# Nanobody variants against coral CGI121

The target was the EKC/KEOPS complex subunit CGI121 from Pocilloporidae, possibly a single domain of it.

Target sequence: MAEEFIVQYSVQSNPSYTTNMALFTDVTNSSELRQLIIQGKIEAALLNASMIIDPFHVAIAGHKALQLFQQGKMKTKTLHSEIVFNLSPSTNINESFKKFGILDSTTSVLVVIVTQENANKKISEISKFINGEQVSITALSTISDQEKIKKIYGISDEELQCSSLQDGVITRVATKDAA

Starting nanobody, numbered sequentially along the chain: QVQLVESGGGLVQPGGSLRLSCAASGSGPITYLMGWYRQAPGKQRELVAHILGSGSTQYADSVKGRFTISRDNAKNTVYLQMNSLKPEDTAVYYCNEISVKYDGRGSRKGTLYFSWGQGTQVTVSS

The predicted pose of the binder on its target:
């Protein structure tokens, strides 16, 4: 487990919590990982890394999930499932999990944990279930499926003439529950 | 800690113009996104416009072509120029900011700041 590859964000208004991310490639056992999540044996969000363009967007989704958790206003059952929902532009929970959570065939996995505890230890424990290679977060640039991200977030070619794909995603993630 | 102070609201006739300002005070964080939301009585708060640190802007469909968001980095202030105002633009307008402060290790560890202003009333009435 490469601790130097863990990306961590805190929120000033809630500093005892952190959102923590570790990227894995060449994952061969996503079917098993999905079953472990269903069984409650993995307490983390396991994301399809091809749908993630920037860890900052995940940090925003994590903060929003934590706020909703503390207010008792979550749409989903757990803090970590709420992260998956918050990343998605859809109001349909099942569609959100299908697009942003891991599938049986997923080979690049972003592990996300929101916790008050030692995140390095929690990620190390989860990494023992993952048959894959932990890599630097910078590998996202080669993993992200920009055409699929553009399609799922509904970002037009016209918008991309004036802004980046990354900017288009962040504005949608940041504004999803503002109304 | 970031504090936001809105100004520039008021009463204006339909077809008129107003310019809202939002000054951010505080130290340390790098501003990633600033924006304006509005909330009419009995309605949910809705996006009006955003401007990112890159300069990229986004507008709600209802205000495109009438409103312009801009930022003065030297004053750490965002502006909303509102032209061709309509009665349906009547609302309390809120400034918000998302900013981040990284420790000395670049982007591996960051602290997020989510800030909202107190709001400024805009009333469009004949």
């Amino acid at each position: 487990m490469a601790e130097e590859f863990i990306v961590q964000y805190s929120v000033q208004s809630n500093p005892s919590y952190t959102t923590n991310m570790a990227l894995f490639t060449d994952v061969t056992n996503s079917s098993e990982l999905r079953q472990l999540i269903i069984q409650g044996k993995i307490e983390a969000a396991l994301l399809n890394a091809s749908m993630i363009i920037d860890p900052f967007h995940v940090a925003i989704a994590g903060h929003k999930a934590l706020q909703l958790f503390q207010q008792g206003k979550m749409k989903t059952k757990t803090l970590h499932s709420e992260i998956v929902f918050n990343l998605s532009p859809s109001t349909n929970i099942n569609e959100s999990f299908k697009k942003f959570g891991i599938l049986d065939s997923t080979t690049s996995v972003l592990v996300v944990i929101v916790t008050q505890e030692n995140a390095n230890k929690k990620i190390s424990e989860i990494s023992k279930f993952i048959n894959g290679e932990q890599v630097s977060i910078t590998a996202l640039s080669t993993i992200s499926d920009q055409e699929k991200i553009k399609k799922i977030y509904g970002i037009s070619d016209e918008e991309l003439q004036c802004s980046s794909l990354q900017d288009g995603v962040i504005t949608r993630v940041a504004t999803k529950d503002a109304a | 800690q970031v504090q936001l102070v809105e100004s520039g609201g008021g009463l204006v006739q339909p077809g008129g113009s107003l310019r809202l300002s939002c000054a951010a005070s505080g130290s340390g964080p790098i501003t990633y996104l600033m924006g304006w939301y509005r909330q009419a009585p009995g309605k949910q708060r809705e996006l009006v416009a955003h401007i990112l640190g890159s300069g990229s802007t986004q507008y709600a469909d209802s205000v495109k072509g009438r409103f312009t968001i801009s930022r003065d980095n030297a004053k750490n202030t965002v502006y909303l120029q509102m032209n061709s105002l309509k009665p349906e633009d009547t609302a309390v307008y809120y400034c918000n900011e998302i900013s981040v402060k990284y420790d000395g290790r670049g982007s591996r560890k960051g602290t997020l700041y989510f800030s909202w202003g107190q709001g400024t009333q805009v009333t469009v009435s004949s």

All structures and binding outcomes here were predicted computationally, not measured.

## 1. Y32F, R108I, F114V

In CDR1, Y32 lay against target F56 and I170. In CDR3, R108 hydrogen-bonded to the target E4 backbone, and F114 touched target I60 and H63. The predicted effect on binding was favorable, and this variant became the incumbent.

F32 kept its partners, V114 retained only H63, and I108 settled against target V7 and Y9. That nonpolar contact may have helped, though no change was isolated.

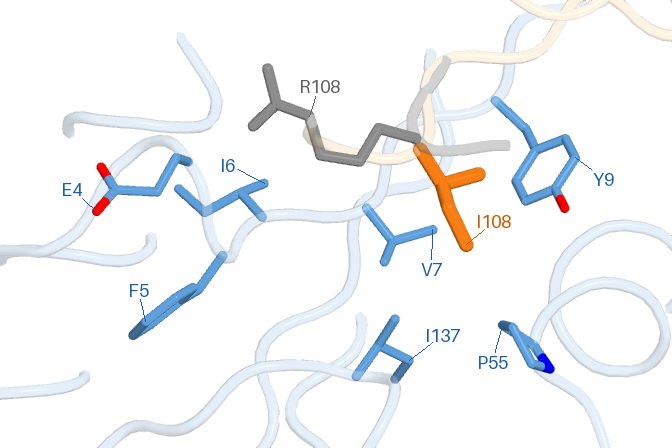
R108I, with the old side chain gray, the new one orange, and target residues including E4, V7 and Y9 blue. Each close-up shows one of several predicted models, with close polar atoms joined by dashes; the text counts only contacts that most of the models share.

## 2. I108R, G110T, V114F

Two reversions accompanied a change at G110, whose backbone paired with target strand residues Q8 and S10. With these, the complex was expected to be less stable.

F114 regained target I60, but R108 lacked isoleucine's nonpolar contacts. T110 met target Y9 while binder Y102 lost its hold there, suggesting crowding.

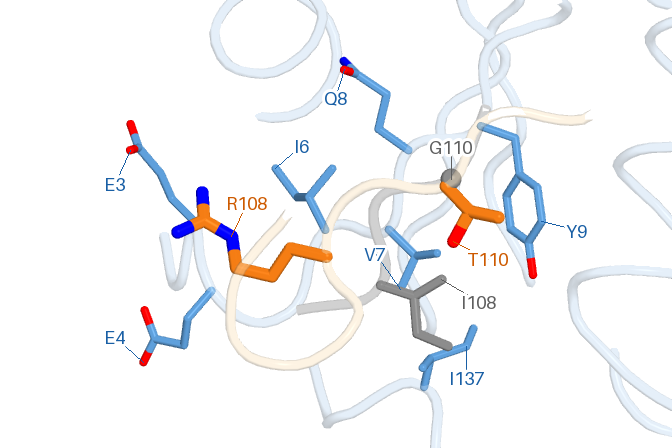
I108R and G110T near target E4, V7, Q8 and Y9.

## 3. Y102V, K109Y, V114L

In CDR3, Y102 hydrogen-bonded to target Y9, K109 grazed target Q8, and V114 touched target H63. On this prediction, the changes would make binding much weaker.

No reliable placement emerged. Losing Y102's ring and hydroxyl was one plausible cause.

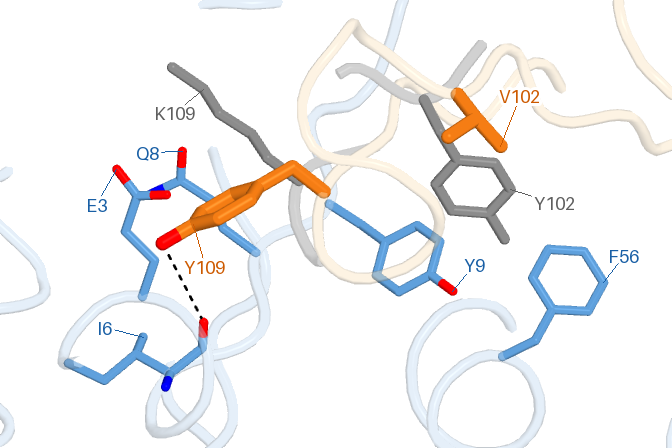
K109Y and Y102V near target Q8, Y9 and F56.

## 4. V100G, G110K, L112S

V100 touched target F56, G110 paired with the target strand, and L112 nestled among target Y9, V11, F56 and A59. The computed call was strongly unfavorable.

The binding mode became uncertain, perhaps because nonpolar anchors were removed while a long side chain entered the strand pairing.

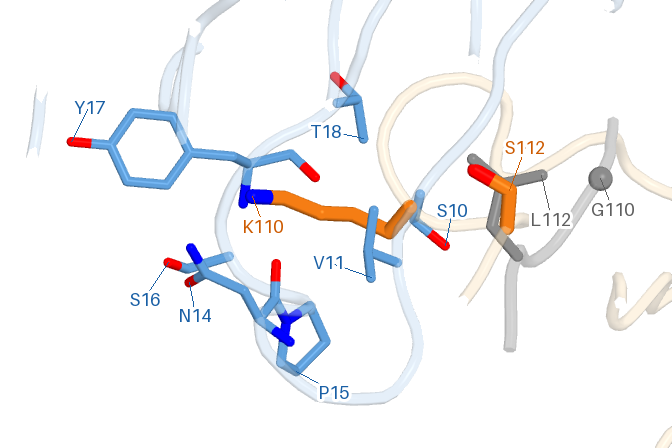
L112S and G110K, laid onto the earlier design's pose, near target S10, V11 and Y17.

## 5. Y113Q

CDR3's Y113 rested against target Q12. With glutamine there, the modelled complex was much less stable.

Q113 added a hydrogen bond to Q12, so local contacts did not explain the drop. Binder I108 lost target V7 and Y9, hinting at a loop shift.

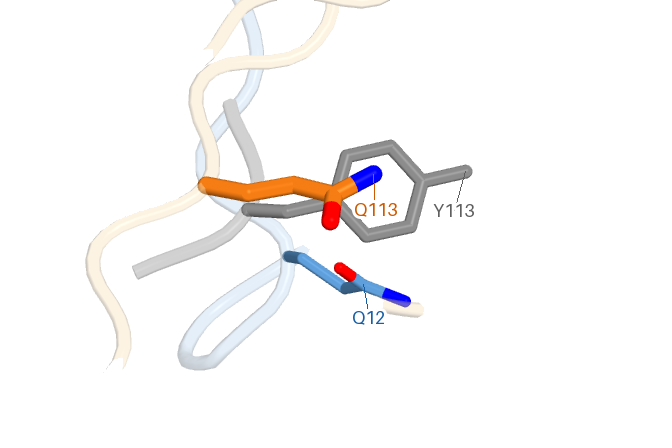
Y113Q beside target Q12.

## 6. F32R

F32 lay against target F56 and I170. The change was predicted to weaken binding greatly.

R32 kept F56 but not I170, and binder L52 lost target T171. Poorer coverage of this helical surface was a likely cost.

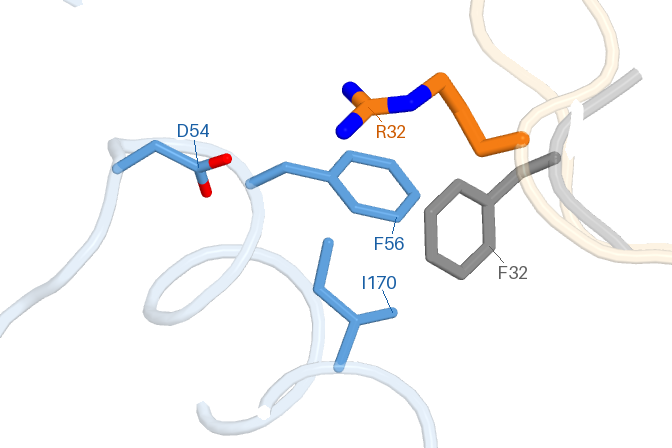
F32R near target D54, F56 and I170.

## 7. I98V, I108F, G110A

In CDR3, I98 brushed target F56 and I60, I108 touched target V7 and Y9, and G110 paired with the strand. The predicted verdict was strongly unfavorable.

V98 remained marginal, and F108 turned toward target E4 and I137. A110 met target Y9 and binder Y102 lost its hydrogen bond there, echoing the possible crowding with T110.

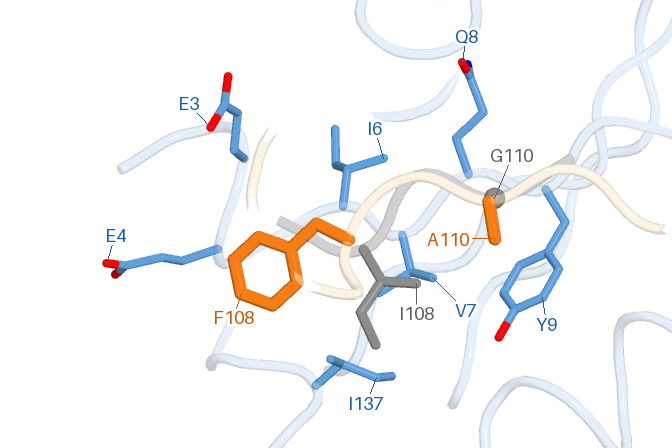
I108F and G110A near target E4, Y9 and I137.

## 8. Y102S, S107N, I108T

Y102 and I108 both contacted target Y9, while S107 touched target E4. The resulting complex was expected to be far less stable.

S102 had no lasting contact, N107 only skimmed target V7, and T108 kept just its backbone bond to target Q8. These polar replacements probably left the strand's nonpolar side chains uncovered.

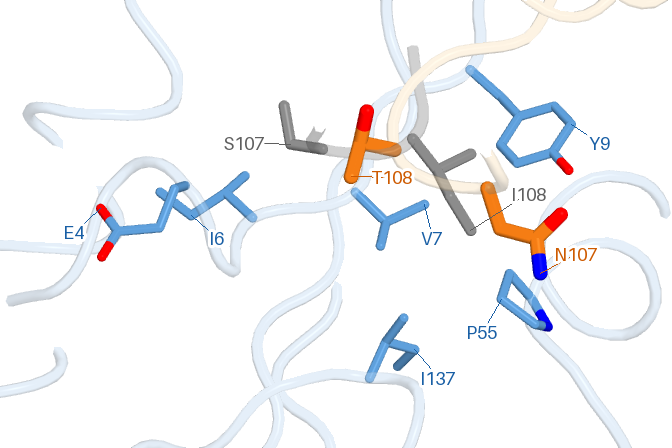
I108T and S107N near target E4, V7 and Y9.

## 9. K109N, G110W

K109 scarcely reached target Q8, while G110 bonded to the Q8 and S10 backbone. On this prediction, binding would be much weaker.

The nanobody could not be placed with confidence. Tryptophan probably did not fit between the paired strands and target Y9, although K109N might have contributed.

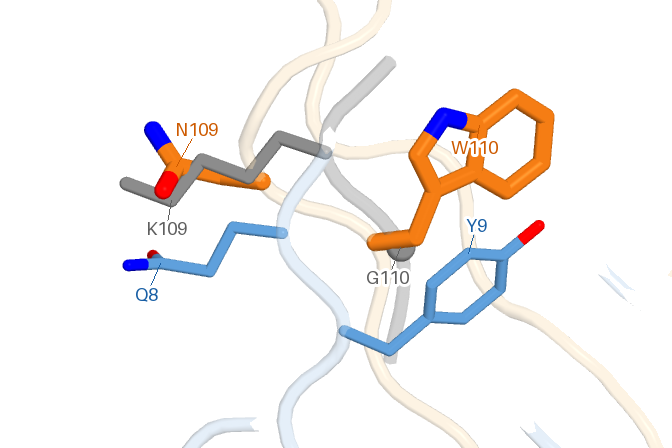
G110W and K109N beside target Q8 and Y9.

## 10. S54I, Y113F

CDR2's S54 hydrogen-bonded to target D167, and Y113 touched target Q12. The computed effect on binding was strongly unfavorable.

F113 kept Q12, whereas I54 touched target S163 instead of D167. Depriving the carboxylate of a hydroxyl partner was a plausible penalty, though Y113 lost its hydroxyl too.

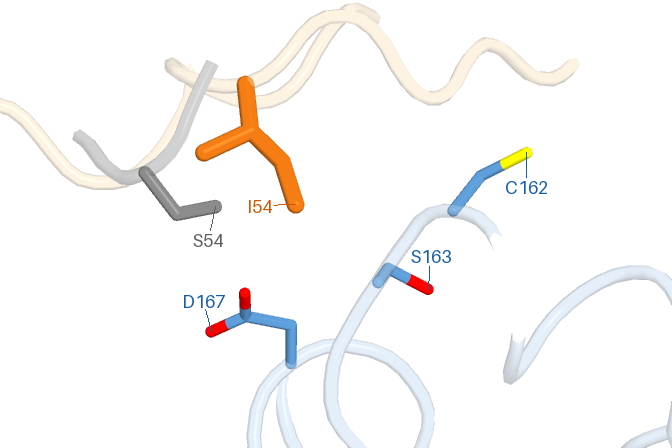
S54I near target C162, S163 and D167.

## 11. L112F

L112 occupied the hollow lined by target Y9, V11, F56 and A59. With phenylalanine, predicted stability fell sharply.

F112 kept those contacts and added target H63, but binder Y37, S107 and I108 lost contacts. The larger ring may have nudged the nanobody out of position.

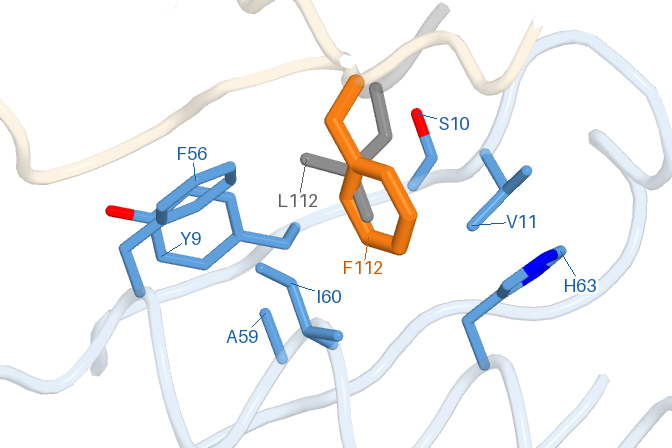
L112F among target Y9, V11, F56, A59 and H63.

## 12. I108V, T111R

I108 touched target V7 and Y9, and T111 hydrogen-bonded to target S10. The pair was predicted to make binding weaker.

V108 kept only its backbone bond, and R111 touched target Q12 without bonding to S10. Either loss could have mattered.

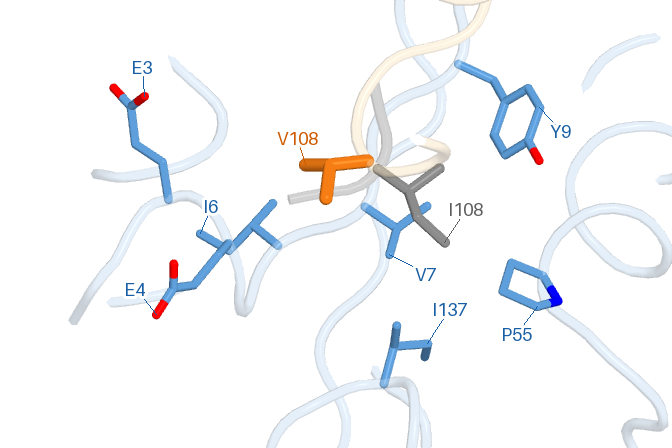
I108V near target V7 and Y9.

## 13. F32S

F32 still covered target F56 and I170. The computed call on serine was strongly unfavorable.

S32 made no persistent contact. Binder I98 reached F56, but apparently could not make up for the missing ring.

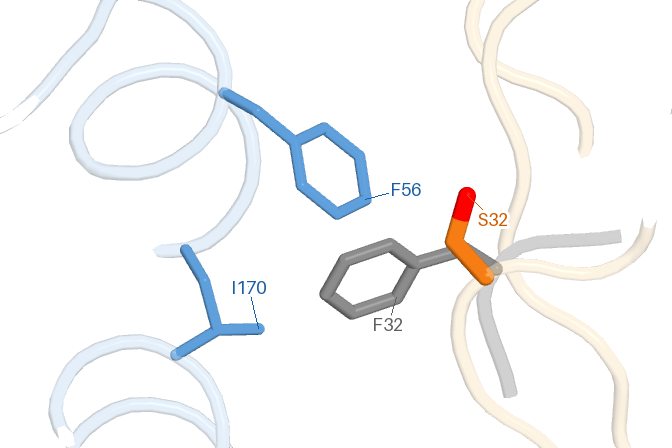
F32S near target F56 and I170.

## 14. L112W

L112 sat between target strand residues Y9 and V11 and helix residues F56 and A59. With tryptophan, the complex was expected to be far less stable.

No dependable binding mode remained. As with phenylalanine, the ring was probably too bulky.

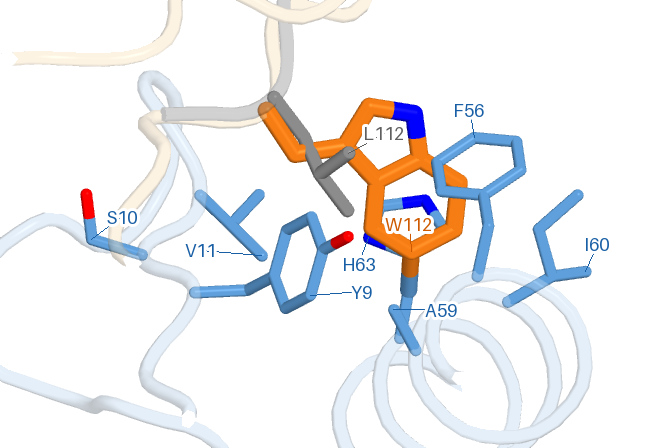
L112W among target Y9, V11, F56 and A59.

## 15. F32R, L52H

F32 touched target F56 and I170, and CDR2's L52 touched target D167 and T171. On this prediction, binding would be stronger, and the variant became the incumbent.

R32 again kept only F56. H52 covered I170 and hydrogen-bonded to T171 and the D167 backbone, while binder H50 also bonded to T171. Since F32R alone had fared badly, L52H appeared to make the difference, perhaps by taking over I170 and satisfying nearby polar groups.

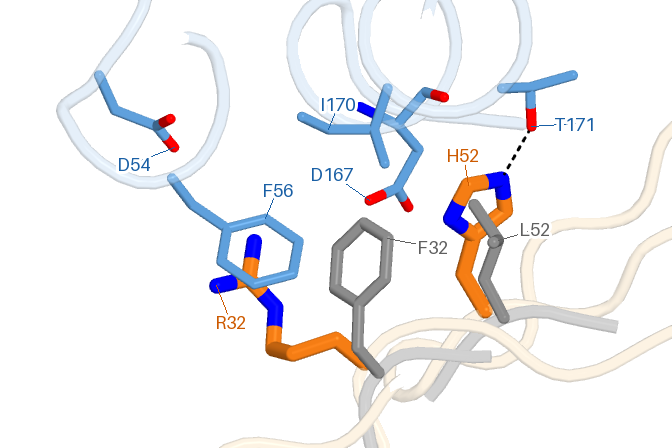
L52H and F32R near target D54, F56, D167, I170 and T171.

## 16. V114F

V114 touched only target H63. Restoring phenylalanine had a favorable predicted effect, and this variant became the incumbent.

F114 spanned target I60 and H63, probably covering the helix better. Binder R32 also formed a salt bridge with target D54, and framework Y37 hydrogen-bonded to target T175. The same reversion had therefore probably not caused variant 2's decline.

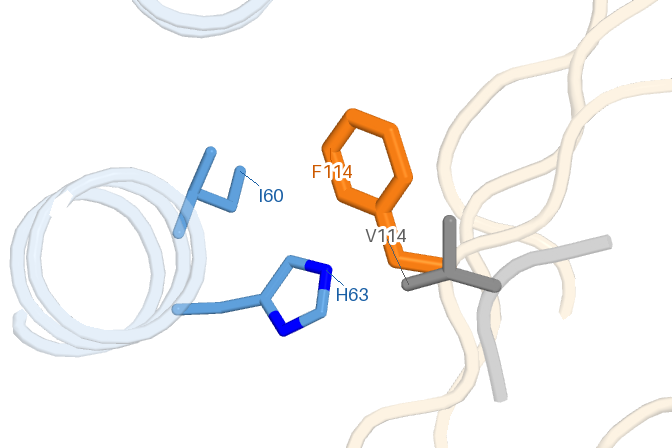
V114F beside target I60 and H63.

## 17. L112K

L112 now contacted target V11, F56 and H63. With lysine, the modelled complex was much less stable.

No trustworthy pose was found, plausibly because a charge was ill-suited to this largely nonpolar hollow.

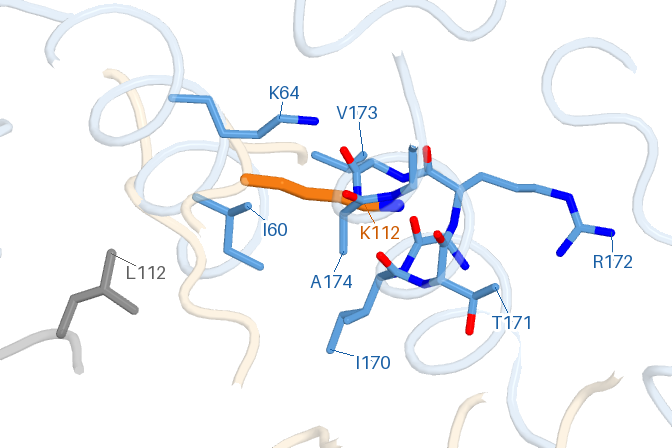
L112K, laid onto the earlier design's pose, with target I60, K64 and I170 among the residues drawn.

## 18. L33W, I98T

CDR1's L33 touched target I170, and I98 touched target F56. The changes were predicted to weaken binding.

W33 spread across target F56, I60, I170 and A174, but T98 hardly reached F56 and binder V100 lost it. Tryptophan may have displaced useful neighbors, or threonine may have been too small and polar.

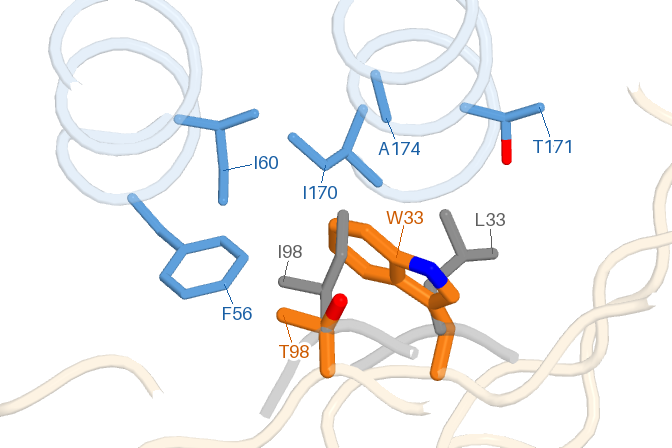
L33W and I98T near target F56, I60, I170 and A174.

## What the target wants

Variant 16 was the best overall, differing from the start by Y32R, L52H and R108I. Its modelled interface was confident and its predicted binding far better.

Final sequence: QVQLVESGGGLVQPGGSLRLSCAASGSGPITRLMGWYRQAPGKQRELVAHIHGSGSTQYADSVKGRFTISRDNAKNTVYLQMNSLKPEDTAVYYCNEISVKYDGRGSIKGTLYFSWGQGTQVTVSS

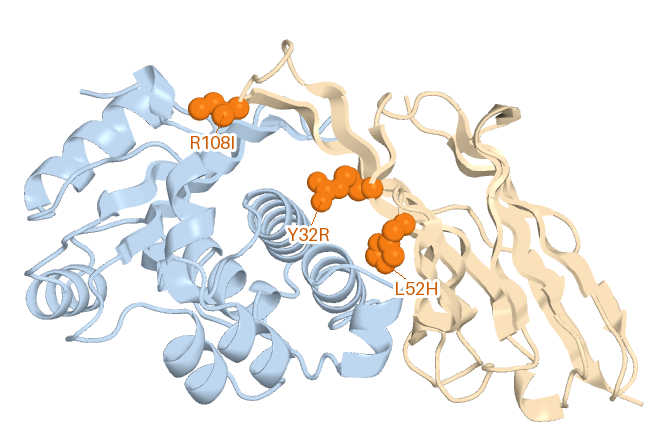
The final complex, with the target pale blue, the binder pale orange, and side chains differing from the start as orange spheres.

The predictions favored a CDR3 that paired its backbone with target Q8, S10 and Q12 through binder I108, G110 and L112. Position 112 needed leucine's size and nonpolar character, as aromatic and charged replacements failed. The best designs kept isoleucine at 108 and glycine at 110, though neither was tested alone. Binder Y102 and T111 supplied hydroxyls to target Y9 and S10, and Y113 outperformed glutamine. Nonpolar I98, V100 and F114 covered the target helix bearing F56, I60 and H63.

Around target D167 and T171, the predictions favored hydrogen-bonding partners: binder H50, H52, S54, S56 and Q58. Binder R32 reached target D54, but arginine was favored only alongside H52, which covered target I170.

The predictions argued against crowding the strand pairing, stripping side chains from around target Y9 and F56, or assuming that extra local contacts meant a better complex.